# A nanobody interface with a YhbY family RNA-binding protein

Target, a YhbY family RNA-binding protein from Verrucomicrobiae: MNGAALGGTELRRLKSLGQHLRPVVFVGKEGLTDAVVATAVQALADHELIKVKLEAWKDRKKELAAQLSERTGSQVVQRVGHVVVLYRGNPDPAKRKLSRTQGGEGRADGAGELSGDRSG

Starting nanobody: QVQLQESGGGLVQPGGSLRLSCAASGSTLSTYLVGWYRQAPGKQRELVAAILSSGYPVYADSVKGRFTISRDNAKNTVYLQMNSLKPEDTAVYYCTAGRAERGVWYWGQGTQVTVSS

Backbone model:
């Protein structure tokens, strides 16, 4: 069963890839509702690496990041500004795209150009 | 460490029903995100359904209205009720359970579902 933690090299790669992501999940005034968390679960399943933007509750970013991580079964890769980057690798280790990326050309397809497709 | 055991797969006619079970040992599932993924031969694995620790469900568009995920915390078990089955639902179905710490999740060995006429 594969649920291995990210190594330092893997984490650095994910941070680099995450810099170029556009947010696909937005946390508004109602906070981390079940619907918002469900959207993140689907986005992680689709993309493995996603960016979540806090449009409200910005003074609670550390707490919200911890709750997002717990409720979506993902790891926090980075918290910067008003965004949180989350990672959940494919449950099948042979299908994990991002753990095999070298020099950025392995491509994380998570949330690149997602205009108009925010519901998943 | 959580161990997951799927059951309930099998051969069924189009339009039929099956109920998959995912029973856990080693820890309780009540605080986990539990999901079902499926993989057909030659296809990428896809999320079918998940249930948040709160009990809130998530469904792929392809199964909405036909599949229902539920949890029974007393039995430490999550169910996937699959109704109105179609040949395209044929796949190996995997149960997964995830929790925050370090992105750790668990998954079972899978159970085959075959919808054939």
């Amino acid at each position: 069963m594969n649920g291995a933690a990210l190594g330092g090299t893997e984490l650095r790669r994910l941070k680099s890839l995450g810099q170029h992501l556009r947010p696909v999940v937005f946390v508004g005034k109602e906070g981390l509702t079940d619907a918002v968390v469900a959207t993140a679960v689907q986005a992680l399943a689709d993309h493995e690496l996603i960016k979540v933007k806090l449009e409200a509750w910005k003074d609670r970013k550390k707490e919200l990041a911890a709750q997002l991580s717990e409720r979506t079964g993902s790891q926090v890769v980075q918290r910067v500004g008003h965004v949180v980057v989350l990672y959940r690798g494919n449950p099948d280790p042979a299908k994990r795209k991002l753990s095999r990326t070298q020099g950025g050309e392995g491509r994380a397809d998570g949330a690149g150009e997602l205009s108009g497709d925010r519901s998943g | 460490q959580v161990q997951l055991q799927e059951s309930g797969g099998g051969l069924v006619q189009p339009g039929g029903s099956l109920r998959l079970s995912c029973a856990a040992s080693g820890s309780t599932l009540s605080t986990y995100l539990v999901g079902w993924y499926r993989q057909a031969p030659g296809k990428q694995r896809e999320l079918v359904a998940a249930i948040l620790s709160s009990g809130y469900p998530v469904y792929a568009d392809s199964v909405k209205g036909r599949f229902t995920i539920s949890r029974d915390n007393a039995k430490n078990t999550v169910y996937l009720q699959m109704n109105s089955l179609k040949p395209e639902d044929t796949a190996v179905y995997y149960c997964t359970a995830g929790r925050a710490e370090r992105g750790v999740w668990y998954w079972g060995q899978g159970t085959q579902v075959t919808v054939s006429s």

The site spans two helical stretches of the target and nearby loops. The binder's CDR2 lies along target Asp34 to Ala38, CDR1 meets target Val41 and Thr72, and CDR3 reaches target Ser69, Glu70 and Pro91. The framework adds contacts with target Ala45, Asn90 and Pro91. Numbering is sequential along each chain, without an antibody scheme.

All structures here are computed, so every effect on binding is a prediction, not a measurement. Each round applies a set of swaps to the incumbent, the best design so far.

## CDR3 and the target's loops

Round 1 changes binder glycine 103 to arginine, valine 104 to proline and tryptophan 105 to tyrosine. Gly103 grazes target Gly3 and Gln75, Val104 grazes target Gly3, and Trp105 rests on target Pro91. The result is a large predicted loss, and the starting design stays. No reliable bound arrangement emerges, so contacts cannot show which swap is responsible.

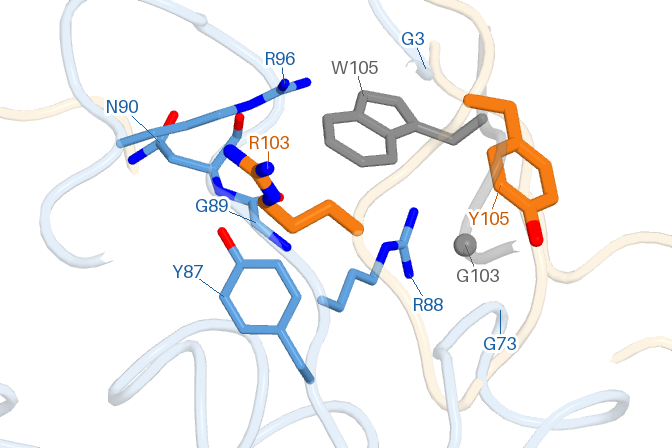
Tryptophan 105 to tyrosine and glycine 103 to arginine are overlaid on the earlier pose near target Gly3, Arg88 and Asn90, with old side chains gray, new ones orange and target residues blue. The close-ups each come from a single predicted structure, whose polar contacts are dashed; the text counts only contacts that most of the models share.

Round 2 changes binder glutamate 101 to arginine, arginine 102 to tyrosine and glycine 103 to proline. Glu101 has no lasting contact, Arg102 brushes target Gly3, Ala4, Ala5 and Gln75, and Gly103 brushes target Gly3 and Gln75. The set is predicted to boost binding, and all three swaps enter the incumbent.

The new contacts are light: Arg101 with target Ser69 and Ser74 to Val76, Tyr102 with target Gln75, and Pro103 with target Ala4. Binder Ala100 and Tyr106 lose their packing against target Ser69 and Met1, respectively. These contacts do not explain the gain, though proline may help by restricting the loop's shape.

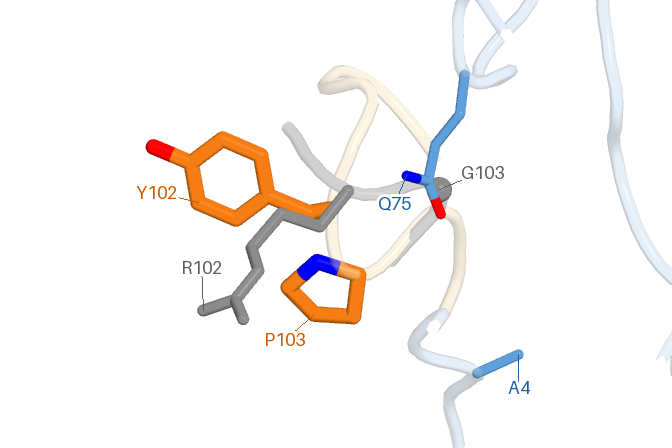
Glycine 103 to proline and arginine 102 to tyrosine appear beside target Ala4 and Gln75, with the old binder overlaid on the new pose.

## The helical face and its flanking loops

Round 3 swaps binder leucine 33 to tyrosine in CDR1 and valine 58 to isoleucine in CDR2. Leu33 sits against target Val41 and Thr72, and Val58 against target Ala38. The variant is a far poorer predicted binder and is dropped. It cannot be placed with confidence. Both swaps add bulk, which may crowd the helices.

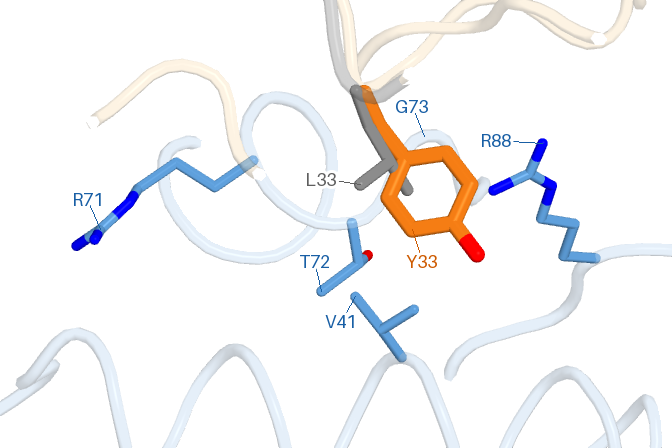
Leucine 33 to tyrosine is overlaid on the earlier pose near target Val41, Arg71 and Thr72.

Round 4 changes binder arginine 101 to tryptophan and tryptophan 105 to aspartate. Arg101 skims target Ser69 and Ser74 to Val76, while Trp105 lies against target Arg88 and Pro91. The predicted effect is strongly negative, and the incumbent stands. The variant's position is uncertain. Although aspartate could pair with arginine, it probably cannot replace a broad ring's packing; the swap at 101 may also contribute.

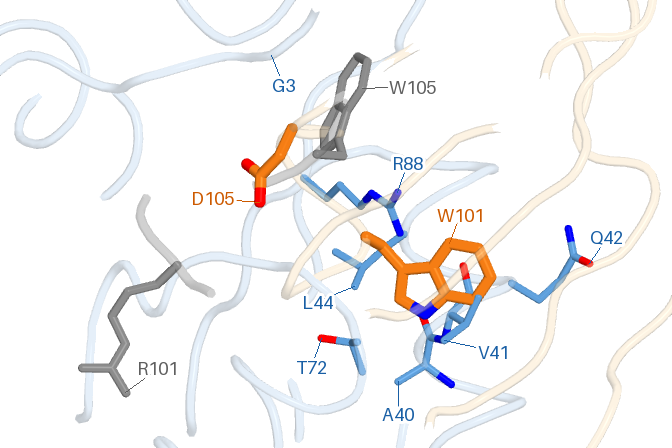
Arginine 101 to tryptophan and tryptophan 105 to aspartate are overlaid on the earlier pose with target Val41, Thr72 and Arg88.

In round 5, the binder swaps are leucine 52 to lysine and proline 103 to leucine. Leu52, in CDR2, presses on target Asp34 and Val37, and Pro103 just reaches target Ala4. The pair is predicted to diminish binding sharply and is discarded. No dependable pose results. A charge beside target Val37 may be costly, as may a longer side chain at binder position 103.

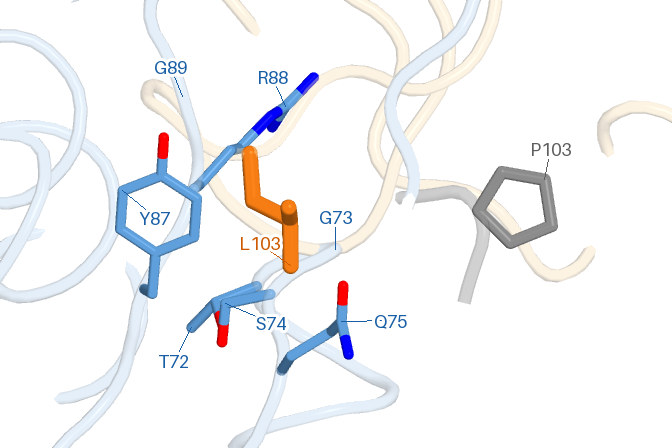
Proline 103 to leucine is overlaid on the earlier pose near target Gly73, Gln75 and Tyr87.

Round 6 pairs binder proline 103 to arginine with tryptophan 105 to tyrosine. The proline grazes target Ala4, and the tryptophan covers target Arg88 and Pro91. This variant is expected to be a much weaker binder and is set aside. Its placement is unresolved, as in round 1. Both variants carry Arg103 and Tyr105, so they cannot separate those residues' effects.

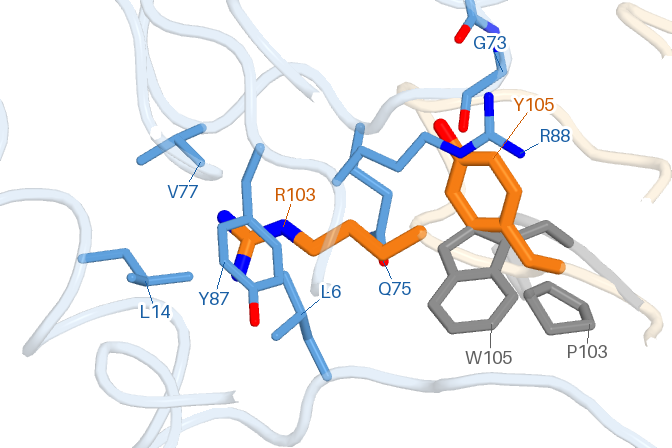
Tryptophan 105 to tyrosine and proline 103 to arginine are overlaid on the earlier pose near target Gln75, Tyr87 and Arg88.

Round 7 changes CDR2 serine 54 to histidine and tyrosine 56 to histidine. Ser54 hydrogen-bonds to target Asp34, and Tyr56 lies across target Asp34, Ala35 and Ala38. A large predicted loss leaves the incumbent in place. There is no trustworthy pose to inspect, but histidine may be too large to reproduce the serine's bond, or too polar to cover the alanines well.

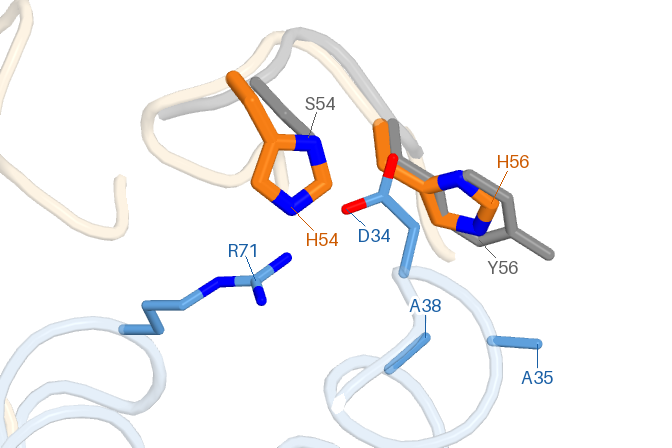
Tyrosine 56 to histidine and serine 54 to histidine are overlaid on the earlier pose by target Asp34, Ala35 and Ala38.

## CDR3 near target Gln75 and Pro91, and CDR2 near target Asp34

Round 8 swaps binder arginine 101 to threonine, valine 104 to glutamate and tyrosine 106 to serine. Arg101 skims target Ser69 and Ser74 to Val76, Val104 brushes target Ala4, and Tyr106 has no persistent partner. Predicted binding is essentially unchanged, and the incumbent is retained. Thr101 grazes target Gln75, Glu104 grazes target Asn2, and Ser106 makes no steady contact. Such peripheral positions appear to tolerate quite different chemistry.

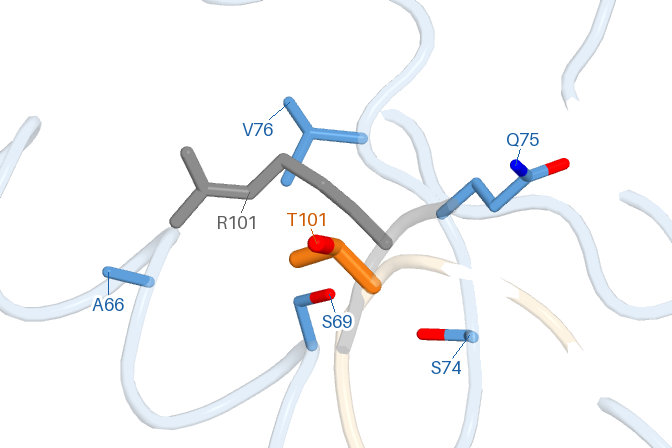
Arginine 101 to threonine is shown with target Ser69, Ser74, Gln75 and Val76.

Round 9 changes binder tyrosine 56 to phenylalanine, arginine 101 to leucine and valine 104 to proline. Tyr56 covers target Asp34, Ala35 and Ala38; Arg101 and Val104 make glancing contacts around target Gln75 and Ala4, respectively. The variant is a poorer predicted binder and is not kept.

Phe56 retains the tyrosine's partners, Leu101 brushes target Gly3, Ser69 and Ser74, and Pro104 has no stable contact. The pose shifts, and binder Trp107 meets target Asp92. A second consecutive proline might distort CDR3, but no swap is isolated.

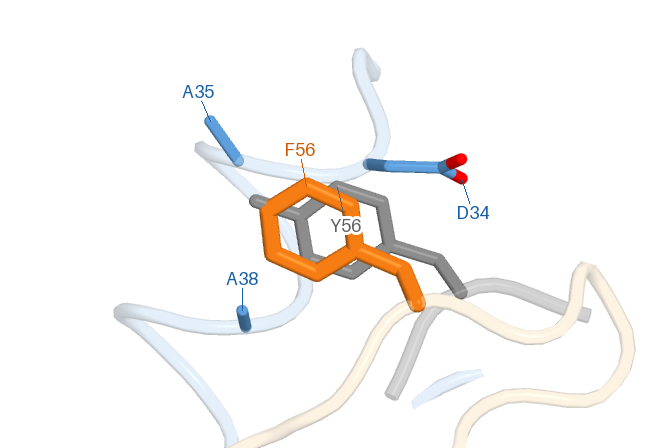
Tyrosine 56 to phenylalanine is shown against target Asp34, Ala35 and Ala38.

Round 10 combines binder valine 104 to asparagine with tryptophan 105 to tyrosine. Val104 only brushes target Ala4, whereas Trp105 rests on target Arg88 and Pro91. The predicted effect is positive, and both swaps join the incumbent.

Asn104 now packs against target Gln75. Tyr105 lies on target Arg88, Gly89 and Pro91 and hydrogen-bonds to the backbone of target Gly89 and Asn90. Tyrosine plausibly suits this loop by combining a ring with a hydroxyl, although Asn104 may share the credit. In hindsight, Arg103 is the likelier problem in rounds 1 and 6.

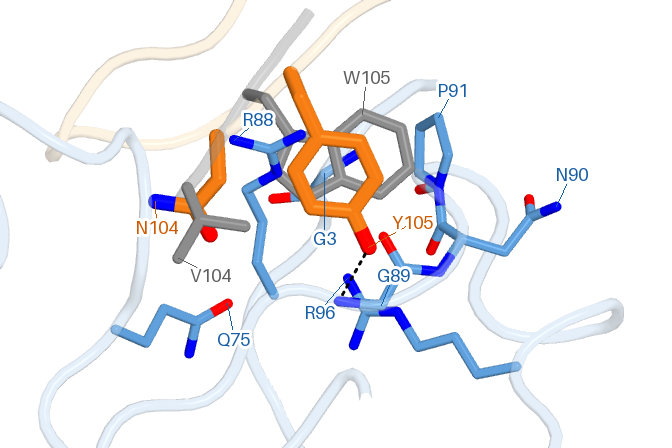
Tryptophan 105 to tyrosine and valine 104 to asparagine are shown with target Gln75 and Arg88 to Pro91.

Round 11 changes binder alanine 100 to leucine, tyrosine 105 to methionine and tyrosine 106 to histidine. In the incumbent, Ala100 meets target Ser69 and Glu70, Tyr105 engages target Arg88 to Pro91, and Tyr106 rests on target Asn2. These swaps are predicted to diminish binding greatly, and none is kept.

Leu100 keeps the alanine's partners, and Met105 still contacts target Arg88 and Pro91, but the tyrosine's backbone bonds disappear. His106 loses target Asn2. These losses may outweigh a new hydrogen bond from binder Trp107 to the backbone of target Pro91.

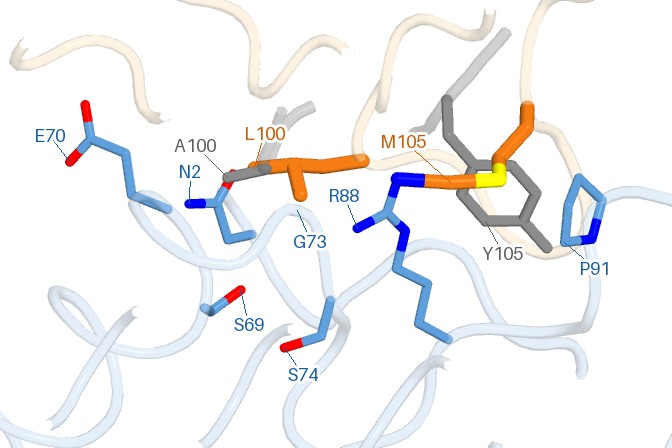
Tyrosine 105 to methionine and alanine 100 to leucine are shown with target Ser69, Glu70, Arg88 and Pro91.

## Packing on the helices and around target Gly73 and Arg88

Round 12 swaps binder leucine 33 to tyrosine, leucine 52 to arginine and tyrosine 105 to phenylalanine. Leu33 contacts target Val41 and Thr72, Leu52 contacts target Asp34 and Val37, and Tyr105 bonds to the backbone of target Gly89 and Asn90. The variant is expected to be a far weaker binder, so the incumbent remains. No convincing pose is found. Phenylalanine lacks the bonding hydroxyl, and the resemblance to rounds 3 and 5 suggests that the leucines also matter.

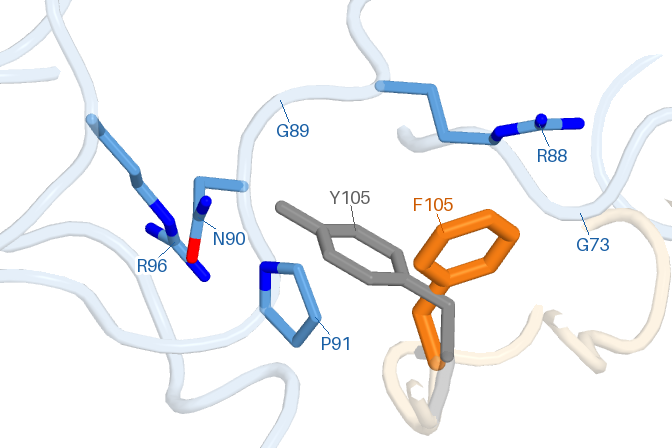
Tyrosine 105 to phenylalanine is overlaid on the earlier pose beside target Arg88 to Pro91.

Round 13 changes CDR3 glycine 98 to isoleucine and tyrosine 105 to tryptophan. Gly98 grazes target Gly73, and Tyr105 packs and bonds along target Arg88 to Pro91. The predicted effect is about neutral, and neither swap is adopted.

Ile98 packs against target Gly73 and Arg88, while Trp105 covers target Arg88 and Pro91 without the backbone bonds. Binder Arg45 gains a backbone hydrogen bond with target Asn90, binder Val58 gains target Val41, and binder Tyr37 loses target Ala45. The added contacts may offset those lost.

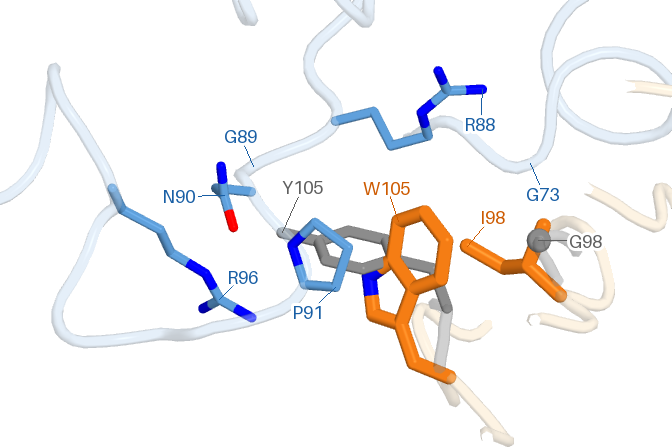
Tyrosine 105 to tryptophan and glycine 98 to isoleucine are shown with target Gly73, Arg88 and Pro91.

Round 14 pairs binder tyrosine 56 to methionine with tyrosine 105 to tryptophan. Tyr56 covers target Asp34, Ala35 and Ala38, and Tyr105 engages target Arg88 to Pro91. The outcome is a large predicted loss, and the pair is dropped. The variant has no well-defined pose. Because several designs with Trp105 do have one, losing the ring at 56 is the likelier cause.

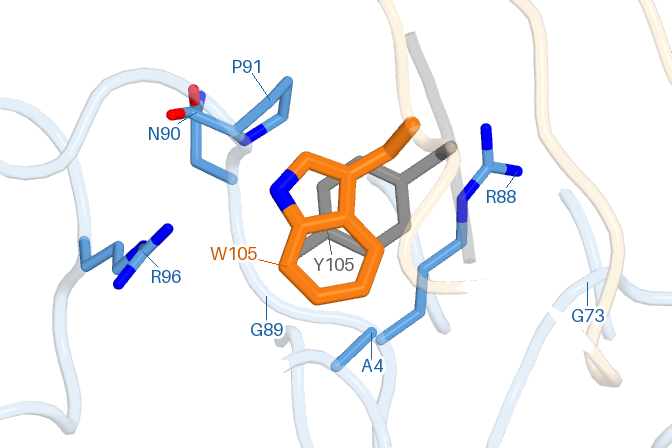
Tyrosine 105 to tryptophan is shown with target Arg88 to Pro91 and Arg96.

Round 15 changes binder tyrosine 56 to tryptophan, alanine 100 to threonine and asparagine 104 to threonine. Tyr56 lies on target Asp34, Ala35 and Ala38, Ala100 on target Ser69 and Glu70, and Asn104 on target Gln75. This is a much poorer predicted binder, and the incumbent holds. Without a reliable placement the cause is unclear; tryptophan may be oversized, or the branched threonines may disturb CDR3.

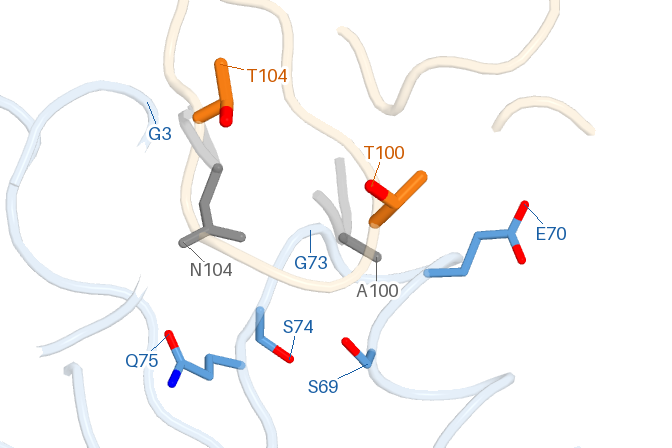
Alanine 100 to threonine and asparagine 104 to threonine are overlaid on the earlier pose near target Ser69, Glu70 and Gln75.

Round 16 swaps binder tyrosine 56 to phenylalanine and glycine 98 to isoleucine. Tyr56 covers target Asp34, Ala35 and Ala38, and Gly98 just reaches target Gly73. Together they give a predicted gain, and both enter the incumbent.

Phe56 keeps the same partners, and Ile98 lightly touches target Thr72, Gly73 and Arg88. Binder Ala100 gains packing against target Gly73, while binder Tyr37 loses target Ala45. Isoleucine may help fill the interface when Tyr105 is retained, and the hydroxyl at 56 seems dispensable. Neither swap earns sole credit, as each appears earlier in a combination that brings no gain.

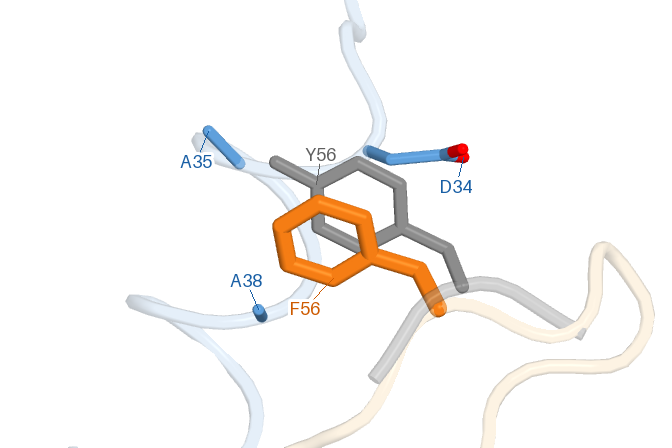
Tyrosine 56 to phenylalanine is shown beside target Asp34, Ala35 and Ala38.

## The whole interface

The round 16 design is the best overall, carrying Phe56, Ile98, Arg101, Tyr102, Pro103, Asn104 and Tyr105. It is expected to be a far stronger binder than the start, with moderate confidence in its modeled interface.

Final nanobody: QVQLQESGGGLVQPGGSLRLSCAASGSTLSTYLVGWYRQAPGKQRELVAAILSSGFPVYADSVKGRFTISRDNAKNTVYLQMNSLKPEDTAVYYCTAIRARYPNYYWGQGTQVTVSS

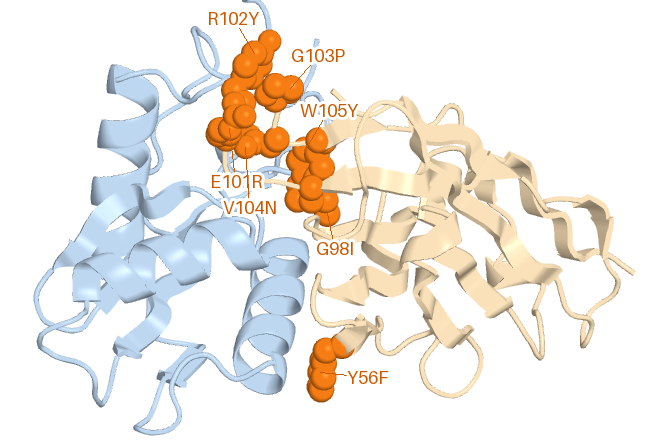
The final complex is shown with the target pale blue, the binder pale orange and side chains that differ from the start as orange spheres.

Against the target's helices, the predictions favor nonpolar packing from binder Leu33, Leu47, Leu52 and Val58, a phenylalanine or tyrosine ring at 56, and a small hydrogen-bond donor, Ser54, facing target Asp34. At the target's Arg88 to Pro91 loop, they favor binder Tyr105, which both packs and hydrogen-bonds, supported by framework Tyr37, Arg45 and Trp107. Binder Ile98, Pro103 and Asn104 belong to favorable combinations, while positions 101 and 106 appear more permissive.

The predictions disfavor designs with extra bulk at binder position 33, a positive charge at 52, histidine, methionine or tryptophan at 56, arginine or leucine at 103, or a nonaromatic residue at 105. Each of these preferences is inferred from swaps made in combination.